# Substitutions in a nanobody designed against a DUF982 protein

The target is a DUF982 domain-containing protein from Phyllobacteriaceae.

Target sequence: MIKNKFPMPVVIFVERLRTFTLIVTVTDASNFLFDNWPSNDSEQWTNAMKQCASADTGKSSIEDASVAFILAVETAGMRVDPTLSFYGH

Starting nanobody, numbered sequentially along the chain: DVQLQASGGGSVQAGGSLRLSCVASQNISDFYILGWYRQVPGSQRERVALILGDKLKYAGSVEGRFTISRDNAKNSIYLQMNNLKPEDSAVYYCRAMGSDSYWGQGTQVTVSS

Folding the sequences together gives this model.
Amino acid sequence: MIKNKFPMPVVIFVERLRTFTLIVTVTDASNFLFDNWPSNDSEQWTNAMKQCASADTGKSSIEDASVAFILAVETAGMRVDPTLSFYGH
Amino acid sequence: DVQLQASGGGSVQAGGSLRLSCVASQNISDFYILGWYRQVPGSQRERVALILGDKLKYAGSVEGRFTISRDNAKNSIYLQMNNLKPEDSAVYYCRAMGSDSYWGQGTQVTVSS
């Protein structure tokens, strides 16, 4: 069973690599945040990392971590692809 | 207000080791994220190592050489730095993130060849 799975996967287009990255879990999100920001001073990045850590310890919801993560990604100017989130309506 | 006091920096030859310490004025168990960053003059501060809840993450350039740890009883965060290289020379800052985010004042690490 996949632990701390997001309610819906987040698909991000990484312009540098010209490829899509699939984020399924809170751990996937925190790894992406760590690896893909050259600066860690943004409020959105800090909040996303905090929410991921809090969700991993059970102190907050996985949904809140997902919302904070998406905000950080979009604020950084990366493209979130919502197509997969509608599959299986 | 949380204060973080970093220490343990110094000068060392390449291949040497240093252990950095950061003492917090509050229980470090109150923070979601604990970590060490470093900065070379003229560059942005970069992430070196983080404790994320119960997980550890390292920058690729230090993985296998550096170990982050904590001692809750001493309200302390540590960075064990082994096999140091001149490229590791920087000011090292500890950071604690809870409801707010706090930085230590930094400790200089200088690695000579």

All structures and effects on binding described here are computational predictions, not experimental measurements.

## Ile33Val

The binder's Ile33, in CDR1, rests against target Met49. With valine in its place, computed binding goes up, and the mutant becomes the baseline. Val33 keeps Met49 and adds target Lys50, while the binder's Arg95 gains a hydrogen bond to Thr46 and its Met97 meets Lys50. The shorter branched side chain may let the binder settle closer to this helix.

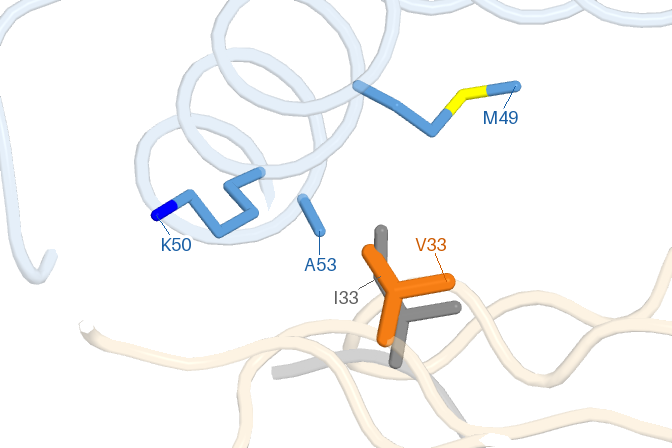
Ile33Val beside target Met49, Lys50 and Ala53, with the old side chain gray, the new one orange and target residues blue. Only one of the repeated predictions is pictured each time, with dashes for its possible hydrogen bonds; the discussion ignores those that don't recur across predictions.

## Leu52Ala + Asp54Asn

In CDR2, Leu52 lies against target Met49, and Asp54 only grazes target Thr57. The pair of substitutions is predicted to stabilize the complex and is carried forward. Ala52 makes little contact, but the Asn54 backbone hydrogen-bonds to target Asp56, and the binder's Lys57 now packs against and hydrogen-bonds to Ser30. Less bulk and the removal of a negative charge near Asp56 could both contribute.

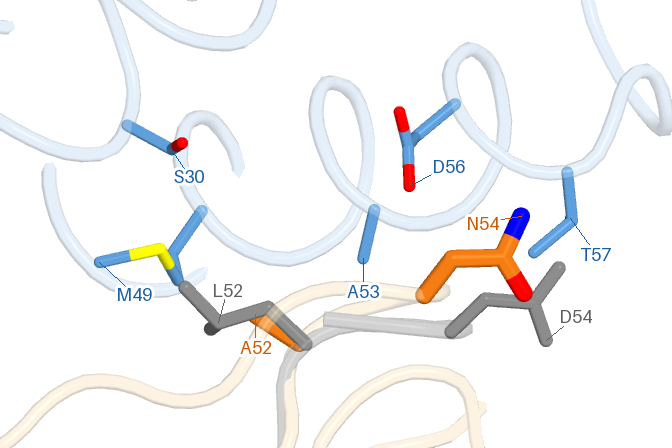
Leu52Ala + Asp54Asn with target Ser30, Met49, Ala53, Asp56 and Thr57.

## Lys57Arg

The binder's Lys57, in CDR2, hydrogen-bonds to target Ser30 and Asn31 and lies along Ser30 and Phe34. Arginine is predicted to be strongly deleterious and is discarded. It retains Asn31 and Phe34 but loses both interactions with Ser30. Since the charge is unchanged, the broad guanidinium group probably fits this site less well than lysine's compact amine.

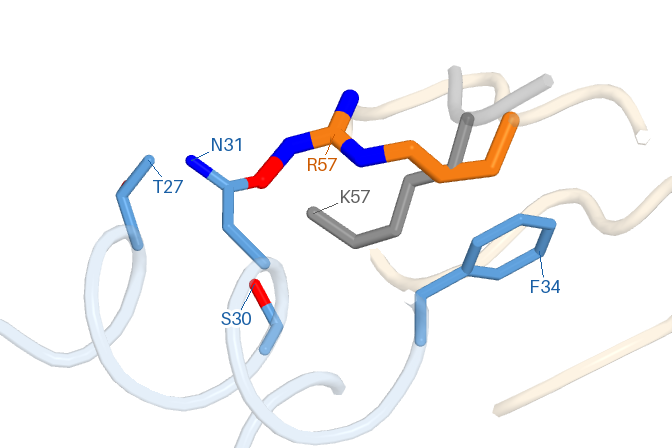
Lys57Arg with target Thr27, Ser30, Asn31 and Phe34.

## Leu50Pro + Ala52Asn

Leu50 of CDR2 contacts target Phe34, whereas Ala52 just brushes target Met49, Ala53 and Asp56. Computed binding drops sharply, so the baseline stands. Both new residues touch Phe34, but the binder shifts, and its Tyr32 trades Lys50 and Ser54 for Ser30, Met49 and Cys52. Proline may distort the strand leading into the loop, although its effect cannot be separated from the asparagine's.

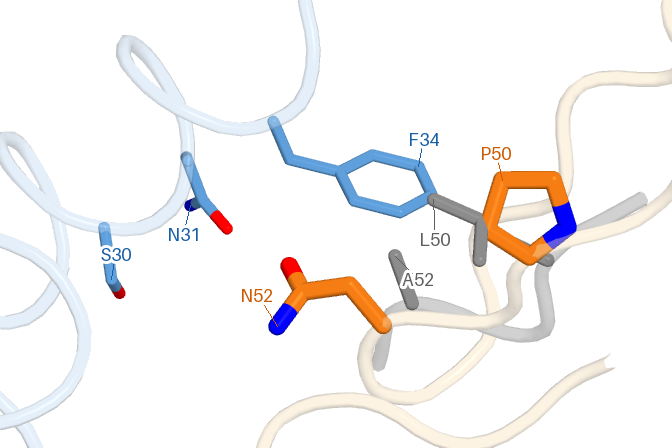
Leu50Pro + Ala52Asn near target Ser30, Asn31 and Phe34, with the old binder superposed on the new pose.

## Val33Leu + Tyr58Val

The binder's Val33 sits against target Met49 and Lys50, and Tyr58 in CDR2 hardly reaches target Phe34. Together the substitutions are predicted to be neutral and are not retained. Leu33 keeps both partners, Val58 remains peripheral, and the binder's Lys57 picks up Met49. Position 33 appears to accept more than one aliphatic shape.

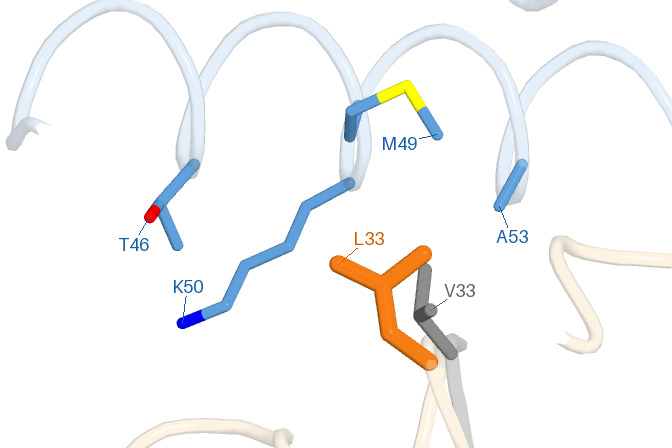
Val33Leu beside target Thr46, Met49, Lys50 and Ala53.

## Asn54Thr

The binder's Asn54 hydrogen-bonds through its backbone to target Asp56. The threonine mutant is a poorer predicted binder and is set aside. Thr54 has no persistent target contact, the pose moves, and framework Arg47 loses its hydrogen bond to the backbone of target Phe34. A β-branched residue may disfavor the turn conformation that presents the backbone to Asp56.

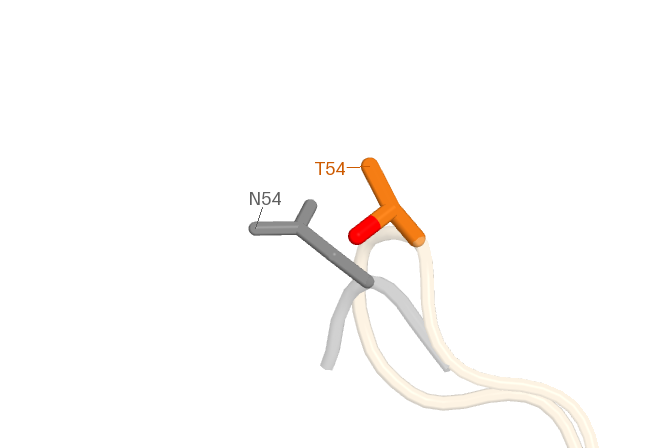
Asn54Thr, with the old binder superposed on the new pose and no target residue near enough to draw.

## Tyr32Asp

Tyr32 in CDR1 lies across target Lys50 and Ser54. Aspartate is predicted to be beneficial and joins the baseline. Asp32 keeps the Lys50 contact and forms a salt bridge with target Lys59. An acid suits a patch bordered by two lysines, though removing the bulky ring may matter as much as adding the charge.

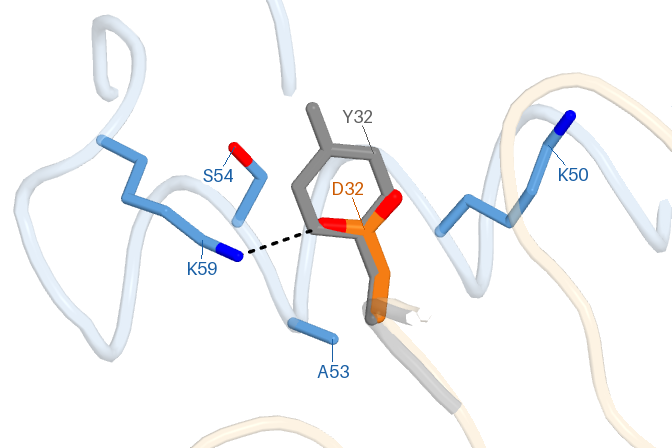
Tyr32Asp with target Lys50, Ala53, Ser54 and Lys59.

## Asp32Pro

The binder's Asp32 touches target Lys50 and pairs with Lys59. Replacing it with proline leaves computed binding about the same, and aspartate stays. Pro32 only skims Lys50, Ala53 and Ser54. The salt bridge is thus dispensable here, suggesting that the compactness shared by proline and aspartate explains their advantage over tyrosine.

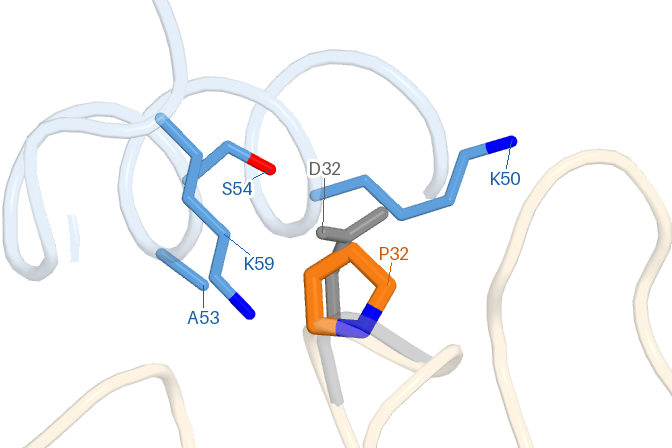
Asp32Pro with target Lys50, Ala53, Ser54 and Lys59.

## Tyr58Phe

The binder's Tyr58 makes only glancing contact with target Phe34. Phenylalanine is predicted to be neutral, and the baseline is unchanged. The ring remains at the margin, where the hydroxyl seems to contribute little. The salt bridge from binder Asp32 to target Lys59 disappears without apparent cost.

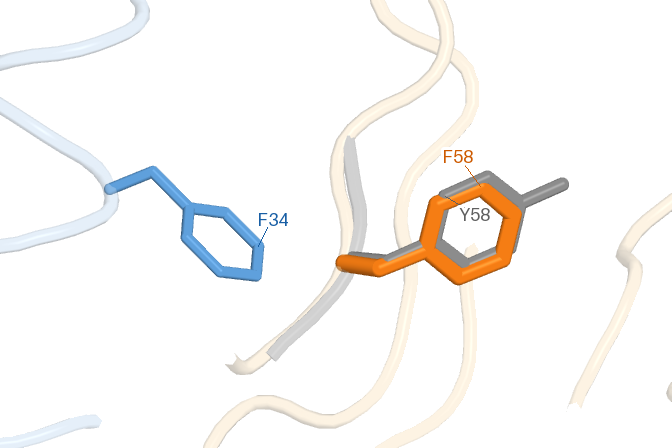
Tyr58Phe beside target Phe34.

## Ala52Leu + Asn54Asp

These substitutions restore two starting CDR2 residues. Ala52 lightly touches target Met49, Ala53 and Asp56, while Asn54 makes two hydrogen bonds with Asp56. The reversion is predicted to destabilize the complex and is dropped. Leu52 regains Met49, but Asp54 places a like charge beside Asp56. The binder's Lys57 also leaves Ser30 and Asn31 and pairs with target Asp35. Repulsion, extra bulk or both may unseat the loop.

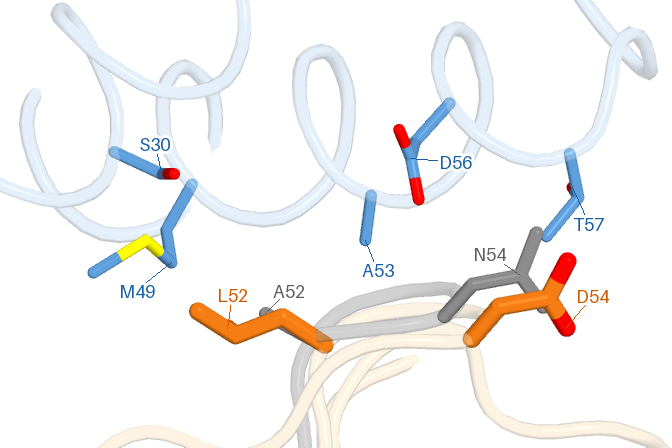
Ala52Leu + Asn54Asp with target Ser30, Met49, Ala53, Asp56 and Thr57.

## Ser99Asp

Ser99 in CDR3 is at the fringe of the interface, near target Lys50. Computed binding is essentially unchanged with aspartate, so serine remains. Asp99 likewise scarcely meets Lys50 and forms no salt bridge. A nearby opposite charge apparently offers little unless the two groups actually pair.

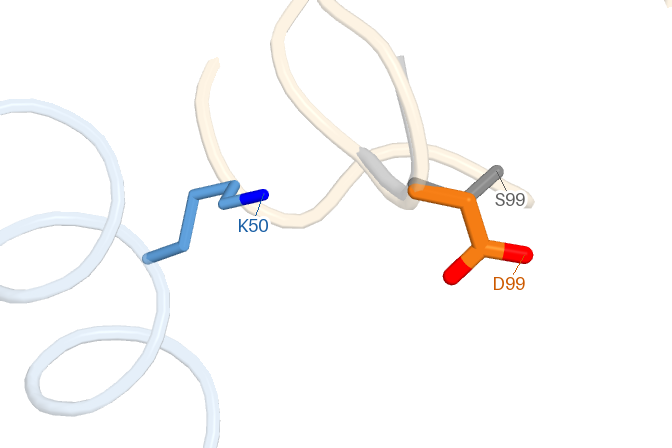
Ser99Asp near target Lys50.

## Asn54Ala

The binder's Asn54 hydrogen-bonds to target Asp56 through its own backbone and also bonds to the backbone of Asp56. Alanine is predicted to be neutral and is not adopted. Ala54 preserves the first bond, although the distant pairing of binder Asp32 with target Lys59 lapses. Taken with the threonine mutant, this suggests that backbone placement matters more than the amide side chain.

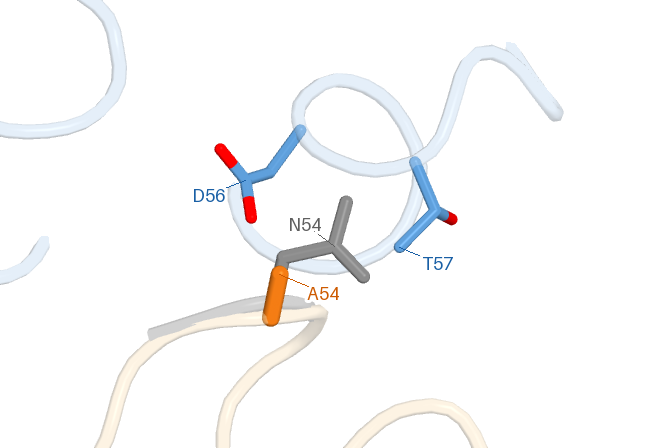
Asn54Ala with target Asp56 and Thr57.

## Asn54Asp + Lys55Ser

Both CDR2 residues engage target Asp56, Asn54 by hydrogen bonds and Lys55 by a salt bridge; Lys55 also leans on target Thr27. The double mutant is neither a better nor a poorer predicted binder, and the baseline holds. Ser55 largely gives up both contacts. Asp54 sits near the like charge of Asp56, yet keeps the backbone hydrogen bond and gains a salt bridge to target Lys3, which may compensate. Aspartate here is therefore tolerable in some contexts, hinting that Leu52 contributed to the predicted loss on reversion.

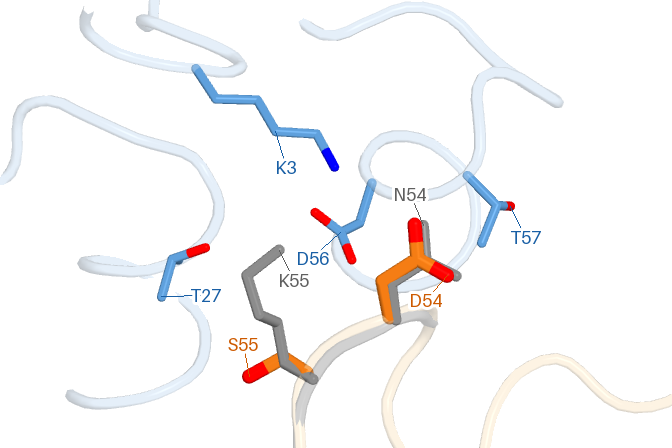
Asn54Asp + Lys55Ser with target Lys3, Thr27, Asp56 and Thr57.

## Leu50Gln

The binder's Leu50 rests on target Phe34. Glutamine has no appreciable effect on computed binding, and leucine is kept. Gln50 contacts both Phe34 and Met49, and the binder's Met97 reaches Trp45. Meanwhile, binder Lys57 exchanges Ser30 for a salt bridge to Asp35, and binder Asp32 loses Lys50. These gains and losses may cancel, with glutamine's methylene groups standing in for leucine.

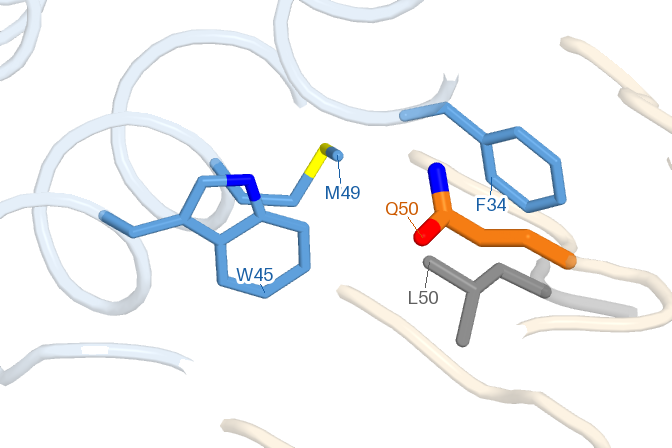
Leu50Gln with target Phe34, Trp45 and Met49.

## Gly53Tyr

Gly53 in CDR2 passes close to target Ala53, Asp56 and Thr57 with minimal contact. Tyrosine is predicted to destabilize the complex severely and is rejected. The ring packs against target Ala53, Ser54 and Thr57, but the binder's Asn54 loses its backbone hydrogen bond to Asp56. The added bulk probably pushes the loop away, or the turn may depend on glycine's conformational freedom.

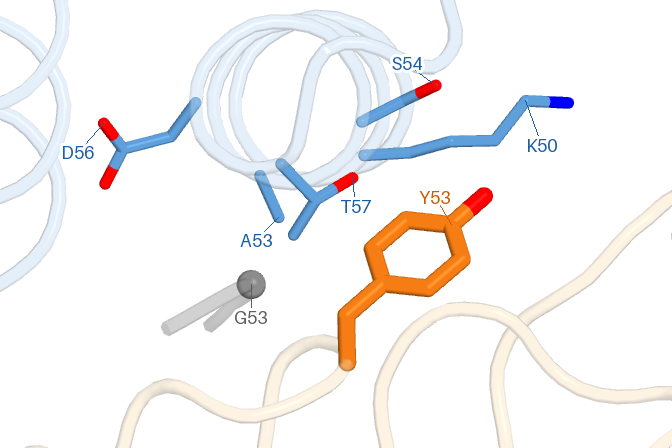
Gly53Tyr with target Lys50, Ala53, Ser54, Asp56 and Thr57.

## Ser29Gly

Ser29 in CDR1 has only a faint contact with target Lys59. The substitution is predicted to be neutral and is not carried forward. Gly29 is just as marginal, so this side chain probably has little role at the interface.

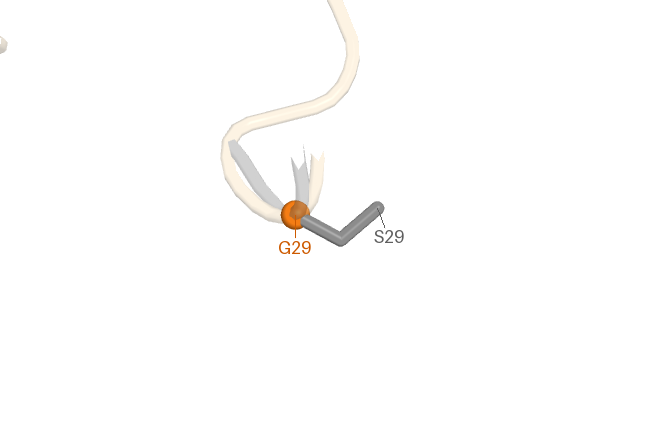
Ser29Gly, with no target residue close enough to be shown.

## Asp32Glu + Ala59Tyr

The binder's Asp32 contacts target Lys50 and Lys59, and Ala59 in CDR2 sits at the edge of target Phe34. This mutant is a much poorer predicted binder, leaving the baseline in place. Glu32 touches Lys50 and Ser54 but forms no salt bridge. Tyr59 packs against Phe34 and hydrogen-bonds to its backbone, while the binder's Arg47 loses those same interactions and its Asn54 loses the backbone bond to Asp56. Tyrosine may displace Arg47, but neither substitution is tested alone.

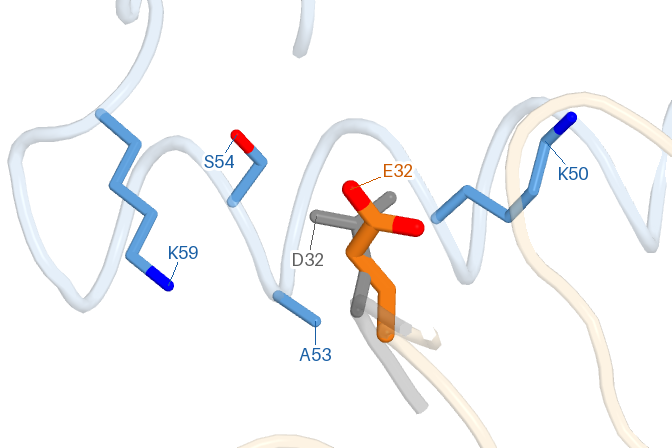
Asp32Glu with target Lys50, Ala53, Ser54 and Lys59.

## Met97Ile

Met97 in CDR3 lies against target Thr46 and Lys50. Computed binding rises with isoleucine, and the mutant becomes the baseline. Ile97 keeps both partners, the binder's Arg95 hydrogen-bonds to Thr46, and its Asp32 adds Ser54. However, binder Val33 loses its packing with Lys50, and binder Gly98 its backbone hydrogen bond to that residue. This exchange does not clearly explain the gain, though a less flexible side chain may steady the loop.

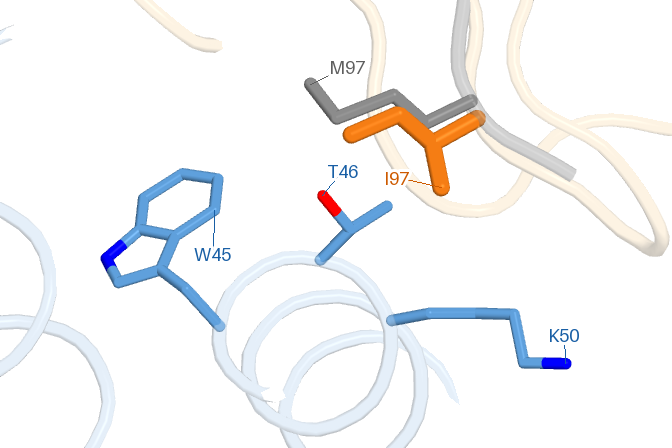
Met97Ile with target Trp45, Thr46 and Lys50.

## Leu50Met

The binder's Leu50 has target Phe34 as its packing partner. Methionine is predicted to be neutral, so leucine stays. Met50 extends to Trp45 and Met49 as well as Phe34. As with glutamine, the wider reach brings no predicted benefit, perhaps because ordering a flexible side chain offsets the extra packing.

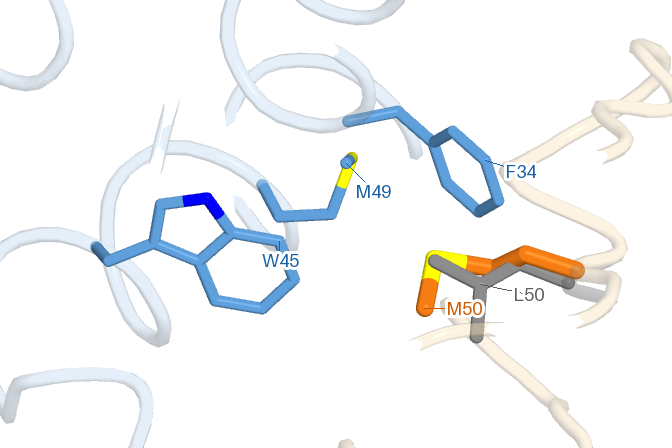
Leu50Met with target Phe34, Trp45 and Met49.

## The resulting design

The best design overall carries Tyr32Asp + Ile33Val + Leu52Ala + Asp54Asn + Met97Ile. It is a far better predicted binder than the starting nanobody, and its interface is modelled with confidence.

Final sequence: DVQLQASGGGSVQAGGSLRLSCVASQNISDFDVLGWYRQVPGSQRERVALIAGNKLKYAGSVEGRFTISRDNAKNSIYLQMNNLKPEDSAVYYCRAIGSDSYWGQGTQVTVSS

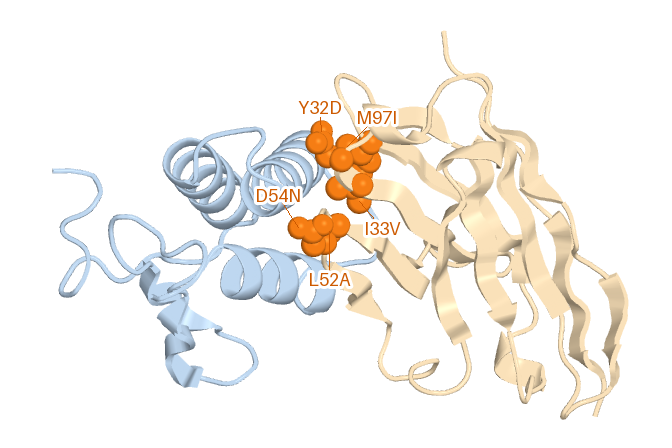
The complete complex, with the target pale blue, the binder pale orange and the side chains that differ from the start as orange spheres.

## What the predictions favor against this target

The modelled interface centers on the target's helical surface around Phe34 and from Trp45 to Lys50. The predictions favor moderately sized aliphatic residues there: binder Val33 against Met49, Ile97 against Thr46 and Lys50, and Leu50 against Phe34. Methionine or glutamine also serves at position 50.

Polar contacts surround this core. The binder's Lys57 reaches Ser30, Asn31 and Phe34, and lysine is strongly preferred to arginine. The backbone of binder position 54 bonds to Asp56, with either asparagine or alanine, while Lys55 supplies a salt bridge that appears replaceable. Binder position 32 favors a compact residue, aspartate or proline, beside target Lys50.

The framework also participates. Binder Arg47 packs against Phe34 and Trp45, hydrogen-bonds to the backbone of Phe34, Trp37 and Pro38, and joins Arg95 of CDR3 in pairing with Asp41. Binder Tyr37, Gln44 and Arg45 meet the target loop from Ser39 to Asp41. None of these is substituted, so their importance is inferred from contacts alone.

The predictions favor keeping the CDR2 turn small, with Ala52 and Gly53. They argue against tyrosine at binder position 53, threonine at 54, and the combinations Leu52 with Asp54, Pro50 with Asn52, and Glu32 with Tyr59. The substitutions tried at peripheral positions 29, 58 and 99 make little difference. Added contacts are not expected to help when they dislodge the interactions that seat the binder.